# Designing a minibinder for the response regulator UvrY

The binder covered a mostly helical surface of UvrY, a response regulator from Chitinibacteraceae, where exposed hydrophobic side chains lay beside arginines and a polar loop. All structures here were predicted, and the binding changes came from computation rather than measurement.

Target sequence: MTAPDHVRILVADSHPIVRLGVADSIHTEPDLKVTGEAASGDEVISLLRKHQYDVILLDIAMPGKNGLDTLHAIRQIEPAPAVLIFSEYPESLYAISMLRAGAKGFISKSDPPAALTGAIRRVASGNHYLSDATLNQLVSQVTLSSDRPMHETLSAREFQIFYRIAIGQDPMQIAKELNLSAKTVSSYRSGILQKMGFGSNADLIRYAIRVGIVK

Starting binder: SEEKRELRRILADIIVEALAEEFPEEAVDVNFRKGVLELIEGGKIKDFIDENGKIDIAKLPEYLQ

The two are predicted to dock like this:
């Protein structure tokens, strides 16, 4: 089997300055090359239909197609690129959900630039890139007597909606930002409340504060 | 549940990746992966986690024997 001369990277983030910073970090590495950029999930899918990439560096907060839908669409591409999640959000809140959705790794936007190039190489080789804390979460969740927080049972999409409710967004704002109908958001909210055993958004908010998801 | 089964497979892949890195001269095979899955399903994987949340990969081969 013959590998390419370099790892072909698609950088997907809505902020040009973030994409520039990533490209700057990568340009010093002869085995890595940024060969595409996207500002939205729709652009990611469009580029994947026209070009091949080994790694996608994916910001889950991009507008338009939400992070879960984008991940699902990426998984339909043959051969599927490795997805490394690149996020301002704490890894501990999202990593399990994104792993279930098919991501190979998770890296924080606050991590040092050298960590980014190491993470890219690891997922390009077919391996996972995760923090020790996330690995411990995963171990705890799969054991027979885990005392896991209830929000960790939510799907990636359920968690996105849960979090936005917890920070005080109204249903119309959530629907618009996640590209869903208001009815769909309402259905998710009802399901989240029932799954978590809560009777109201106030219960959701109190829970989120108690476990440290919001201030 | 099916969610737990999925997560167990992901964890098994991660542990096998770590084993291959720690012991590059060893052939990581289907039996290793099966043994790792059994360790996870039996709840024994916690016995190999240190205080920092790292799996002590060096101790796994002896247990998998």
């Amino acid at each position: 089997m013959t590998a390419p001369d370099h790892v072909r990277i698609l950088v997907a983030d809505s902020h040009p300055i973030v994409r520039l910073g990533v490209a700057d970090s990568i340009h010093t590495e002869p085995d890595l090359k940024v060969t595409g950029e996207a500002a939205s999930g729709d652009e990611v899918i469009s580029l994947l239909r026209k070009h091949q990439y080994d790694v996608i560096l994916l910001d889950i907060a991009m507008p338009g197609k939400n992070g879960l839908d984008t991940l699902h669409a990426i998984r339909q591409i043959e051969p599927a690129p490795a997805v490394l999640i690149f996020s301002e959000y704490p890894e501990s809140l999202y990593a399990i959900s994104m792993l279930r959705a098919g991501a190979k790794g998770f890296i924080s936007k606050s991590d040092p630039p050298a960590a980014l190039t190491g993470a890219i190489r690891r997922v390009a080789s077919g391996n996972h890139y995760l923090s020790d804390a996330t690995l411990n979460q995963l171990v705890s969740q799969v054991t027979l007597s885990s005392d896991r927080p209830m929000h960790e049972t939510l799907s990636a999409r359920e968690f996105q909606i849960f979090y936005r409710i917890a920070i005080g967004q109204d249903p119309m704002q959530i629907a618009k930002e996640l590209n869903l109908s208001a009815k769909t958001v309402s259905s998710y909210r009802s399901g989240i409340l029932q799954k978590m055993g809560f009777g109201s958004n106030a219960d959701l908010i109190r829970y989120a504060i108690r476990v440290g998801i919001v201030k | 549940s099916e969610e737990k089964r999925e997560l167990r497979r992901i964890l098994a892949d991660i542990i096998v990746e770590a084993l291959a890195e720690e012991f590059p001269e060893e052939a990581v095979d289907v039996n290793f992966r099966k043994g790792v899955l059994e360790l996870i399903e039996g709840g024994k994987i916690k016995d190999f986690i240190d205080e920092n949340g790292k799996i002590d990969i060096a101790k796994l081969p002896e247990y998998l024997q």

The binder had 65 residues, so every higher number below belongs to the target. Its first helix supplied most of the contacts. L7, I10, L11 and I14 faced a hydrophobic patch formed by the target's I96, L99, L135, L138 and V139. E3 and E6 made salt bridges with R100, E17 hydrogen-bonded to H128, and E21 paired with R122.

Each mutant was built from and compared with the baseline, the best design so far, beginning with the starting binder.

## L11R + I49S

With L11R + I49S, predicted binding fell sharply. L11 had rested against the target's L138 and V139, and I49 against V139, but the mutant could not be placed reliably on the target. Replacing both with polar side chains probably left that hydrophobic surface without a suitable partner.

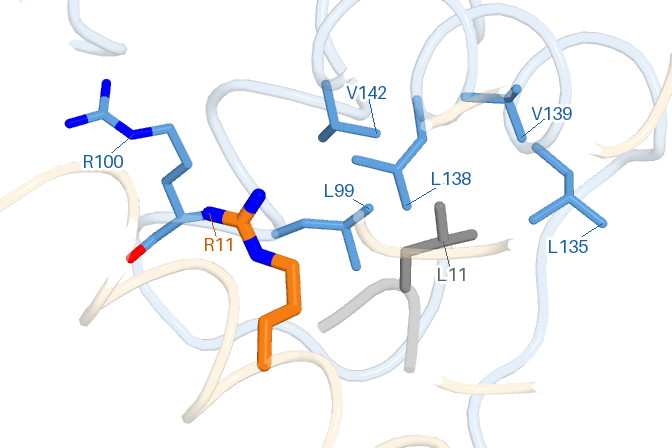
L11R, overlaid on the baseline pose near L138 and V139, with the old side chain gray, the new one orange and target residues blue. Throughout, dashed lines are the polar contacts of just the one model drawn; the text counts only contacts that most of the models share.

## E3F + L7M + L11R

Following E3F + L7M + L11R, the target was predicted to be bound far more weakly than by the baseline. Again no dependable pose emerged. Phenylalanine could not reproduce E3's salt bridge, and methionine reshaped a side chain that had touched I96, R100, L138 and Q141. L11R, shared with the previous mutant, was the likeliest suspect.

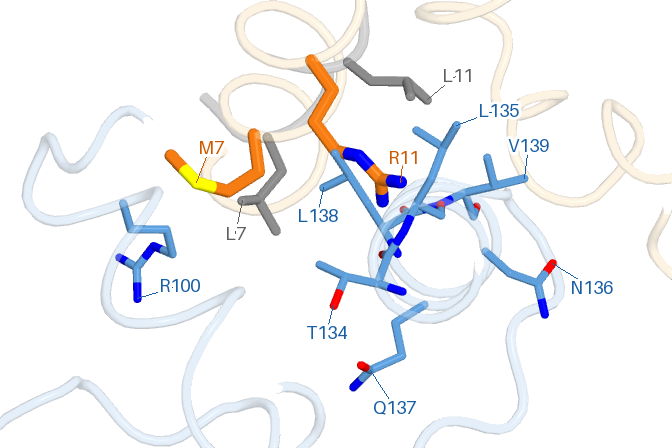
L7M and L11R, overlaid on the baseline pose near R100, L138 and V139.

## E17N + G53A

The E17N + G53A mutant was a worse predicted binder than the baseline. E17 had lain against N127 and H128, hydrogen-bonding to the histidine's side chain and backbone; the shorter asparagine bonded to the G126 backbone instead. A53 gained contact with D132 and L135, while the E6 salt bridge and I49's contact with V139 disappeared. Losing the H128 bonds plausibly contributed.

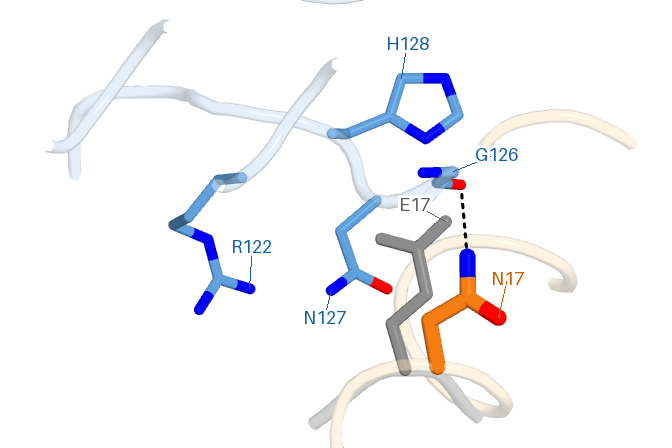
E17N beside the target's G126, N127 and H128.

## L7E + E21D + K46L

Predicted binding stayed about level with L7E + E21D + K46L. E7 retained most of leucine's contacts and formed a salt bridge with R100, as E3 and E6 lost theirs. D21 still paired with R122, and L46 still touched T143. Position 7 apparently tolerated a charge because an arginine lay within reach. The baseline was kept, as it was after every tie.

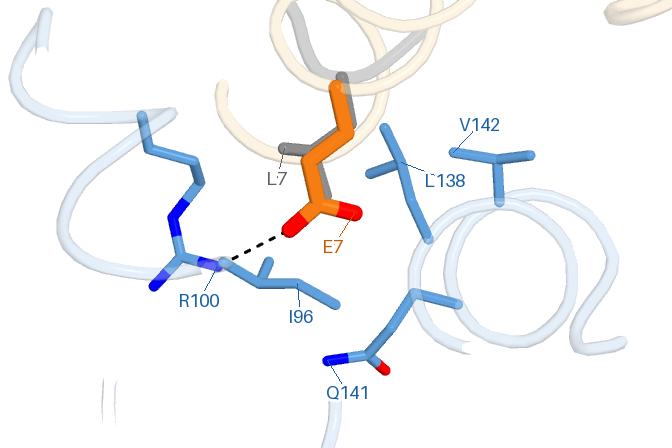
L7E among the target's I96, R100 and L138.

## K4Y + I10Q

After K4Y + I10Q, the target was modelled as bound about as well as before, in a shifted pose. Y4 reached S145, whereas lysine had only grazed the target. Q10 exchanged packing against L99 for hydrogen bonds to H128 and the backbones of L99 and A103. These may have offset the loss of both R100 salt bridges.

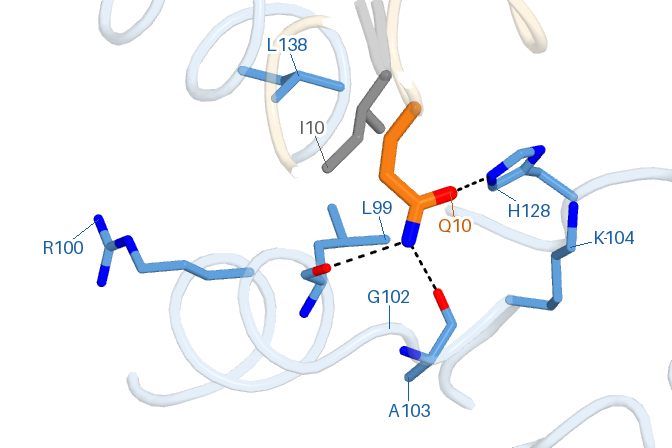
I10Q near the target's L99, A103 and H128.

## E3Q + E6K

E3Q + E6K gave about as good a predicted binder as the baseline. Both salt bridges to R100 became hydrogen bonds, from Q3 to the arginine and from K6 to its backbone, and both residues still lay against it. Charge pairing at this end of the helix therefore seemed dispensable.

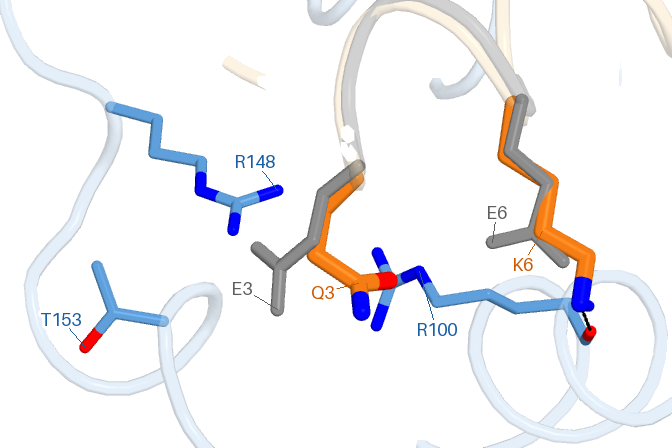
E3Q and E6K around the target's R100.

## L11K + I45A

Computed binding dropped steeply with L11K + I45A. No convincing pose was found. I45 had only brushed V139, so suspicion fell again on placing a positive charge against L138 and V139, although shrinking I45 could also have disturbed the binder's own fold.

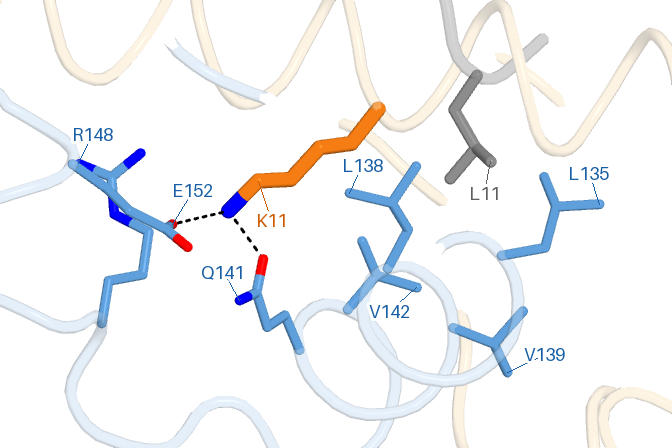
L11K near the target's L138, V139 and V142.

## K4Y + K54Y

Following K4Y + K54Y, predicted binding was comparable to the baseline's. Y4 now lay along S145, R148, P149 and M150, hydrogen-bonding to the M150 backbone, and Y54 added N136 to lysine's contact with D132. Both R100 salt bridges were lost. More contact around the rim brought no net gain.

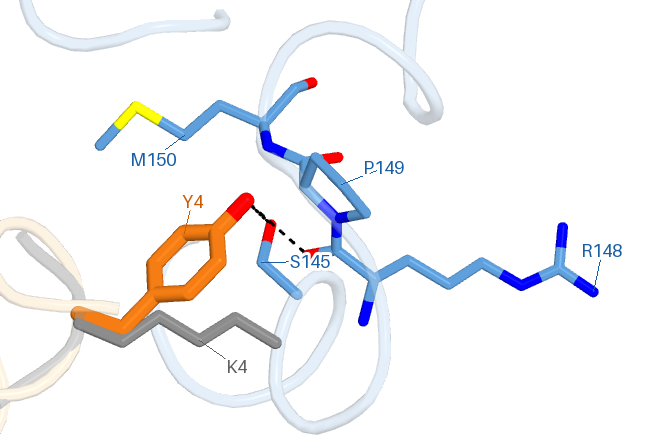
K4Y near S145, R148, P149 and M150, with the baseline binder overlaid on the mutant's pose.

## D13N + E21D

The D13N + E21D mutant was expected to bind about as well as the baseline. Position 13 only skimmed H128, with or without its charge. D21 preserved the salt bridge to R122 despite being one carbon shorter, suggesting that either acid could serve there.

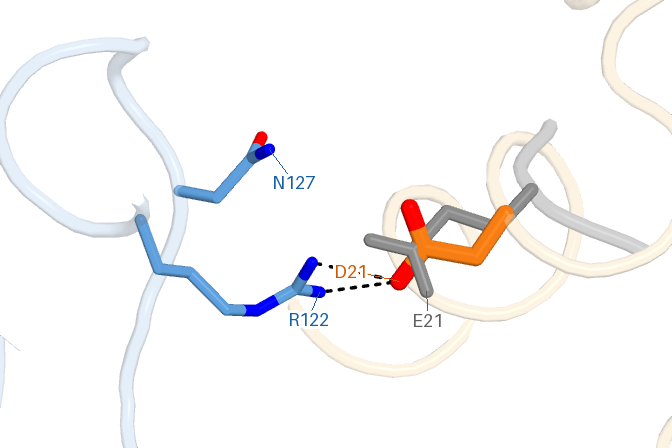
E21D beside the target's R122 and N127.

## L11W + I14F + E21F

With L11W + I14F + E21F, predicted binding went far down. The mutant had no reliable pose. Large rings replaced the side chains that had fitted against L138 and V139, and against H128 and L135, while R122 lost its acidic partner. Crowding was a plausible cause, since a hydrophobic side chain must also fit the available space.

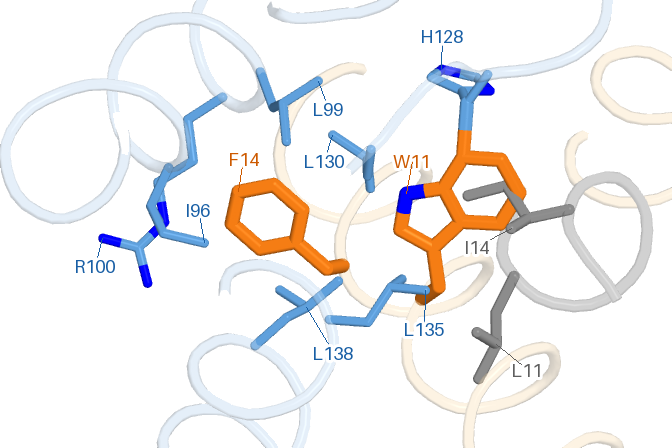
L11W and I14F near the target's H128, L135 and L138.

## E3Q + I10Y

After E3Q + I10Y, the target was predicted to be held less well than by the baseline. Q3 made no lasting contact, and E6 no longer lay against R100. Y10 hydrogen-bonded to the L99 backbone but lost isoleucine's packing. Because E3Q had been tolerated alongside E6K, the bulky tyrosine was the more probable cause.

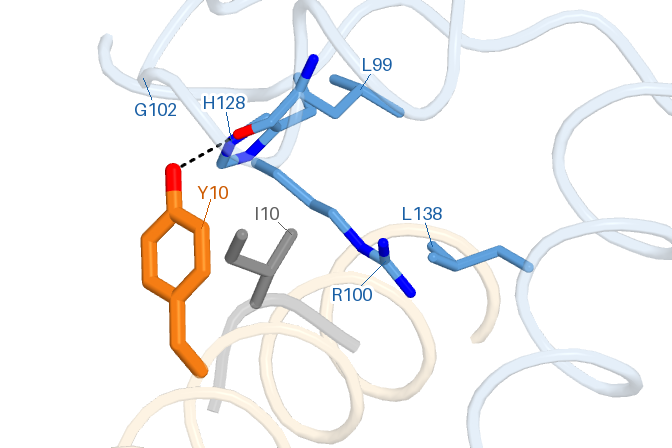
I10Y near the target's L99, R100 and H128.

## E3Q + R8E + I10D

E3Q + R8E + I10D made a far poorer predicted binder than the baseline. It could not be positioned with confidence. R8 had touched V142, and I10 had touched L99. Unlike the neutral glutamine tolerated earlier, aspartate at position 10 may have been costly to bury, though the charge reversal at position 8 could also have mattered.

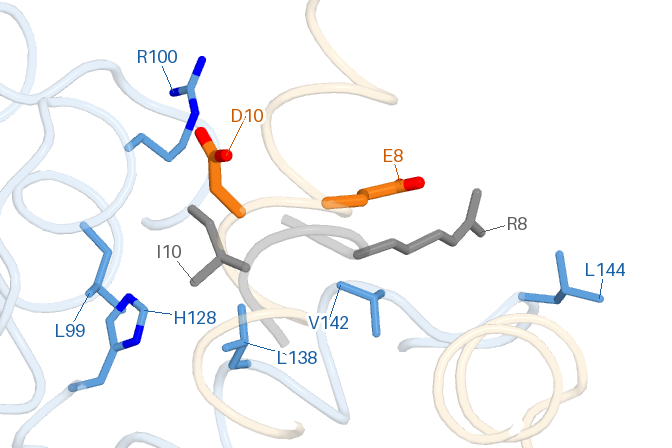
I10D and R8E, overlaid on the baseline pose near L99 and V142.

## I14L + E17W + E21W

Modelled binding declined greatly with I14L + E17W + E21W. No trustworthy pose remained. Leucine changed the branching against H128 and L135, and the tryptophans removed the carboxylates that had engaged H128 and R122. This polar end of the site probably suited acids better than large rings.

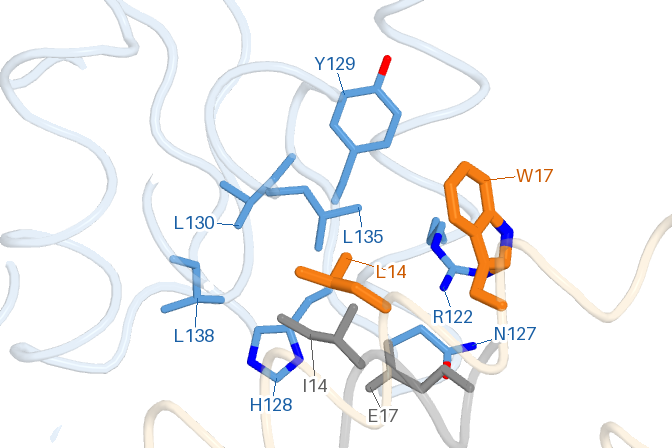
I14L and E17W near the target's R122, N127, H128 and L135.

## L7I + A18M + E21D

Following L7I + A18M + E21D, the target was predicted to be bound better than by the baseline. Methionine reached L135, where alanine had made no steady contact. I7 kept I96, R100 and Q141 but released L138, and D21 kept its salt bridge. I10 also gained contact with R100, which E6 stopped packing against, and L11 reached V142.

Wider hydrophobic coverage was a reasonable explanation, but no mutation was tested alone. All three were carried into the new baseline.

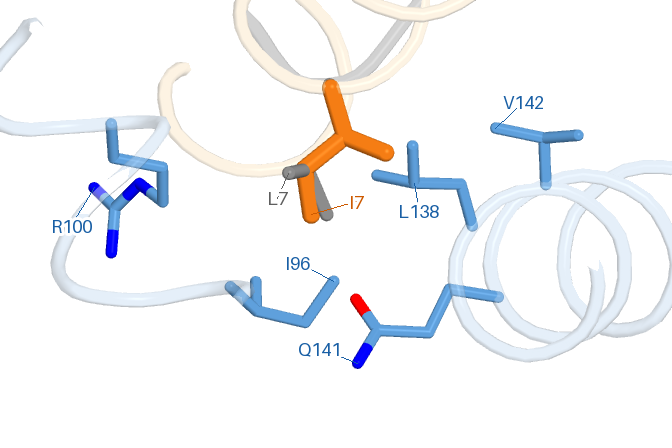
L7I near I96, R100 and Q141, with the previous binder overlaid on the mutant's pose.

## K4D + E17D + E41I

The K4D + E17D + E41I mutant was a much weaker predicted binder than this new baseline. D4 lost the hydrogen bond that K4 now made to the Q141 backbone, and position 41 stayed off the target. D17 kept both hydrogen bonds to H128 but no longer packed against it, and the pose shifted. The shorter acid may have held those bonds at the expense of fit.

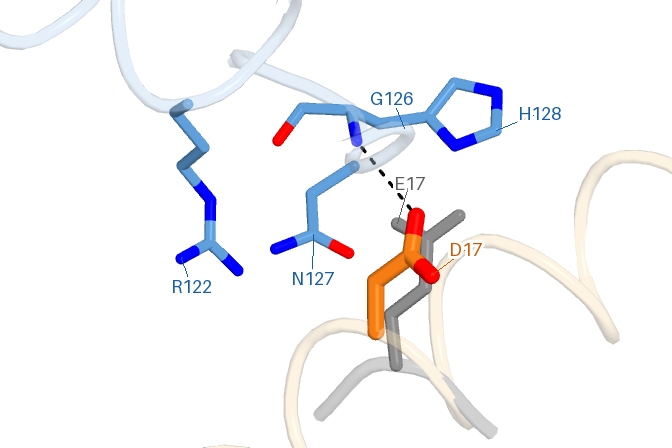
E17D near the target's R122, N127 and H128.

## L11I + K46F

Predicted binding fell a long way with L11I + K46F. I11 touched the same L138, V139 and V142 as leucine, and F46 added V142 to its contact with T143. Elsewhere, K4 and I7 gained contacts, but M18 left L135, I40 left V142 and I55 left V139. Altered branching or the new ring may have disturbed the packing, though the contacts did not clearly explain so large a drop.

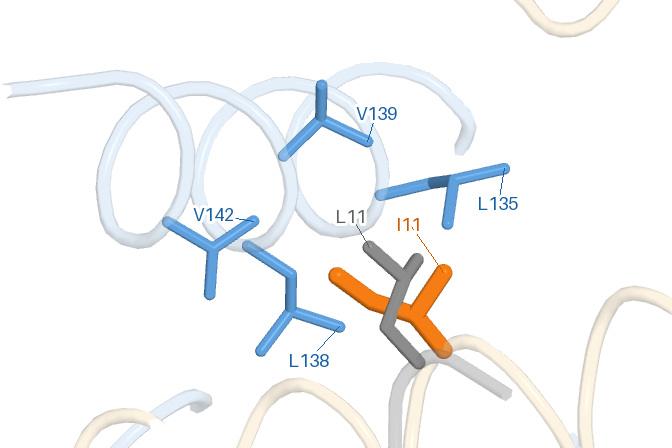
L11I among the target's L138, V139 and V142.

## R8Q + P61F

After R8Q + P61F, the target was expected to be bound more tightly than by the baseline. Q8 lay against V142 as arginine had, and position 61 made no steady target contact before or after. E17 gained a salt bridge to R122. Any benefit may have been indirect, as the local contacts offered little explanation. Both mutations were kept.

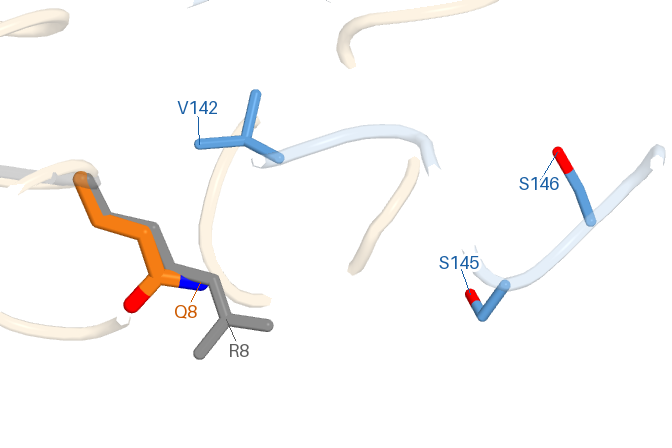
R8Q near the target's V142, S145 and S146.

## What the target wants from a binder

The best design overall carried L7I + R8Q + A18M + E21D + P61F. It had a confidently modelled interface and was predicted to bind far better than the starting binder.

Final binder: SEEKREIQRILADIIVEMLADEFPEEAVDVNFRKGVLELIEGGKIKDFIDENGKIDIAKLFEYLQ

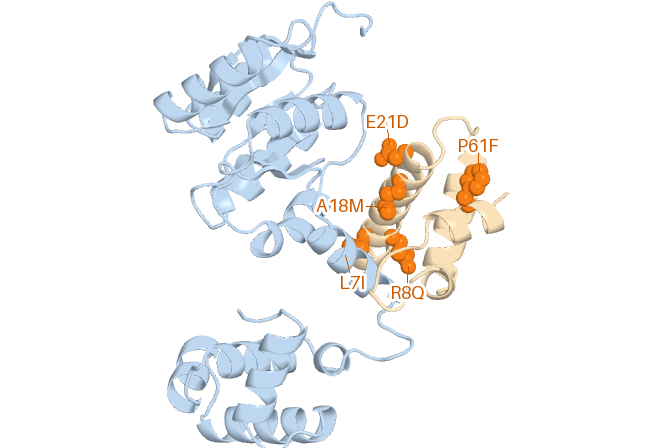
The final complex, with the target pale blue, the binder pale orange and the mutated side chains as orange spheres.

The predictions favored a helix with aliphatic side chains along the hydrophobic patch: I10 against L99, L11 against L138, V139 and V142, I14 against H128 and L130, and M18 against L135. Outside that helix, the binder's I40, I49 and I55 helped cover V139 and V142. Leucine at position 11 looked especially important, since every mutant replacing it fared far worse, although each carried other mutations.

At the polar end, the predictions favored glutamate at position 17, long enough to engage both H128 and R122, and either acid at position 21. The R100 end was more permissive: positions 3 and 6 accepted other hydrogen-bonding residues, and position 7 accepted leucine, isoleucine or glutamate. Position 10 also tolerated a neutral amide.

The changes to avoid, on these predictions, were charge at positions 10 and 11, bulky rings at positions 10, 11, 14, 17 and 21, and a shorter side chain at position 17.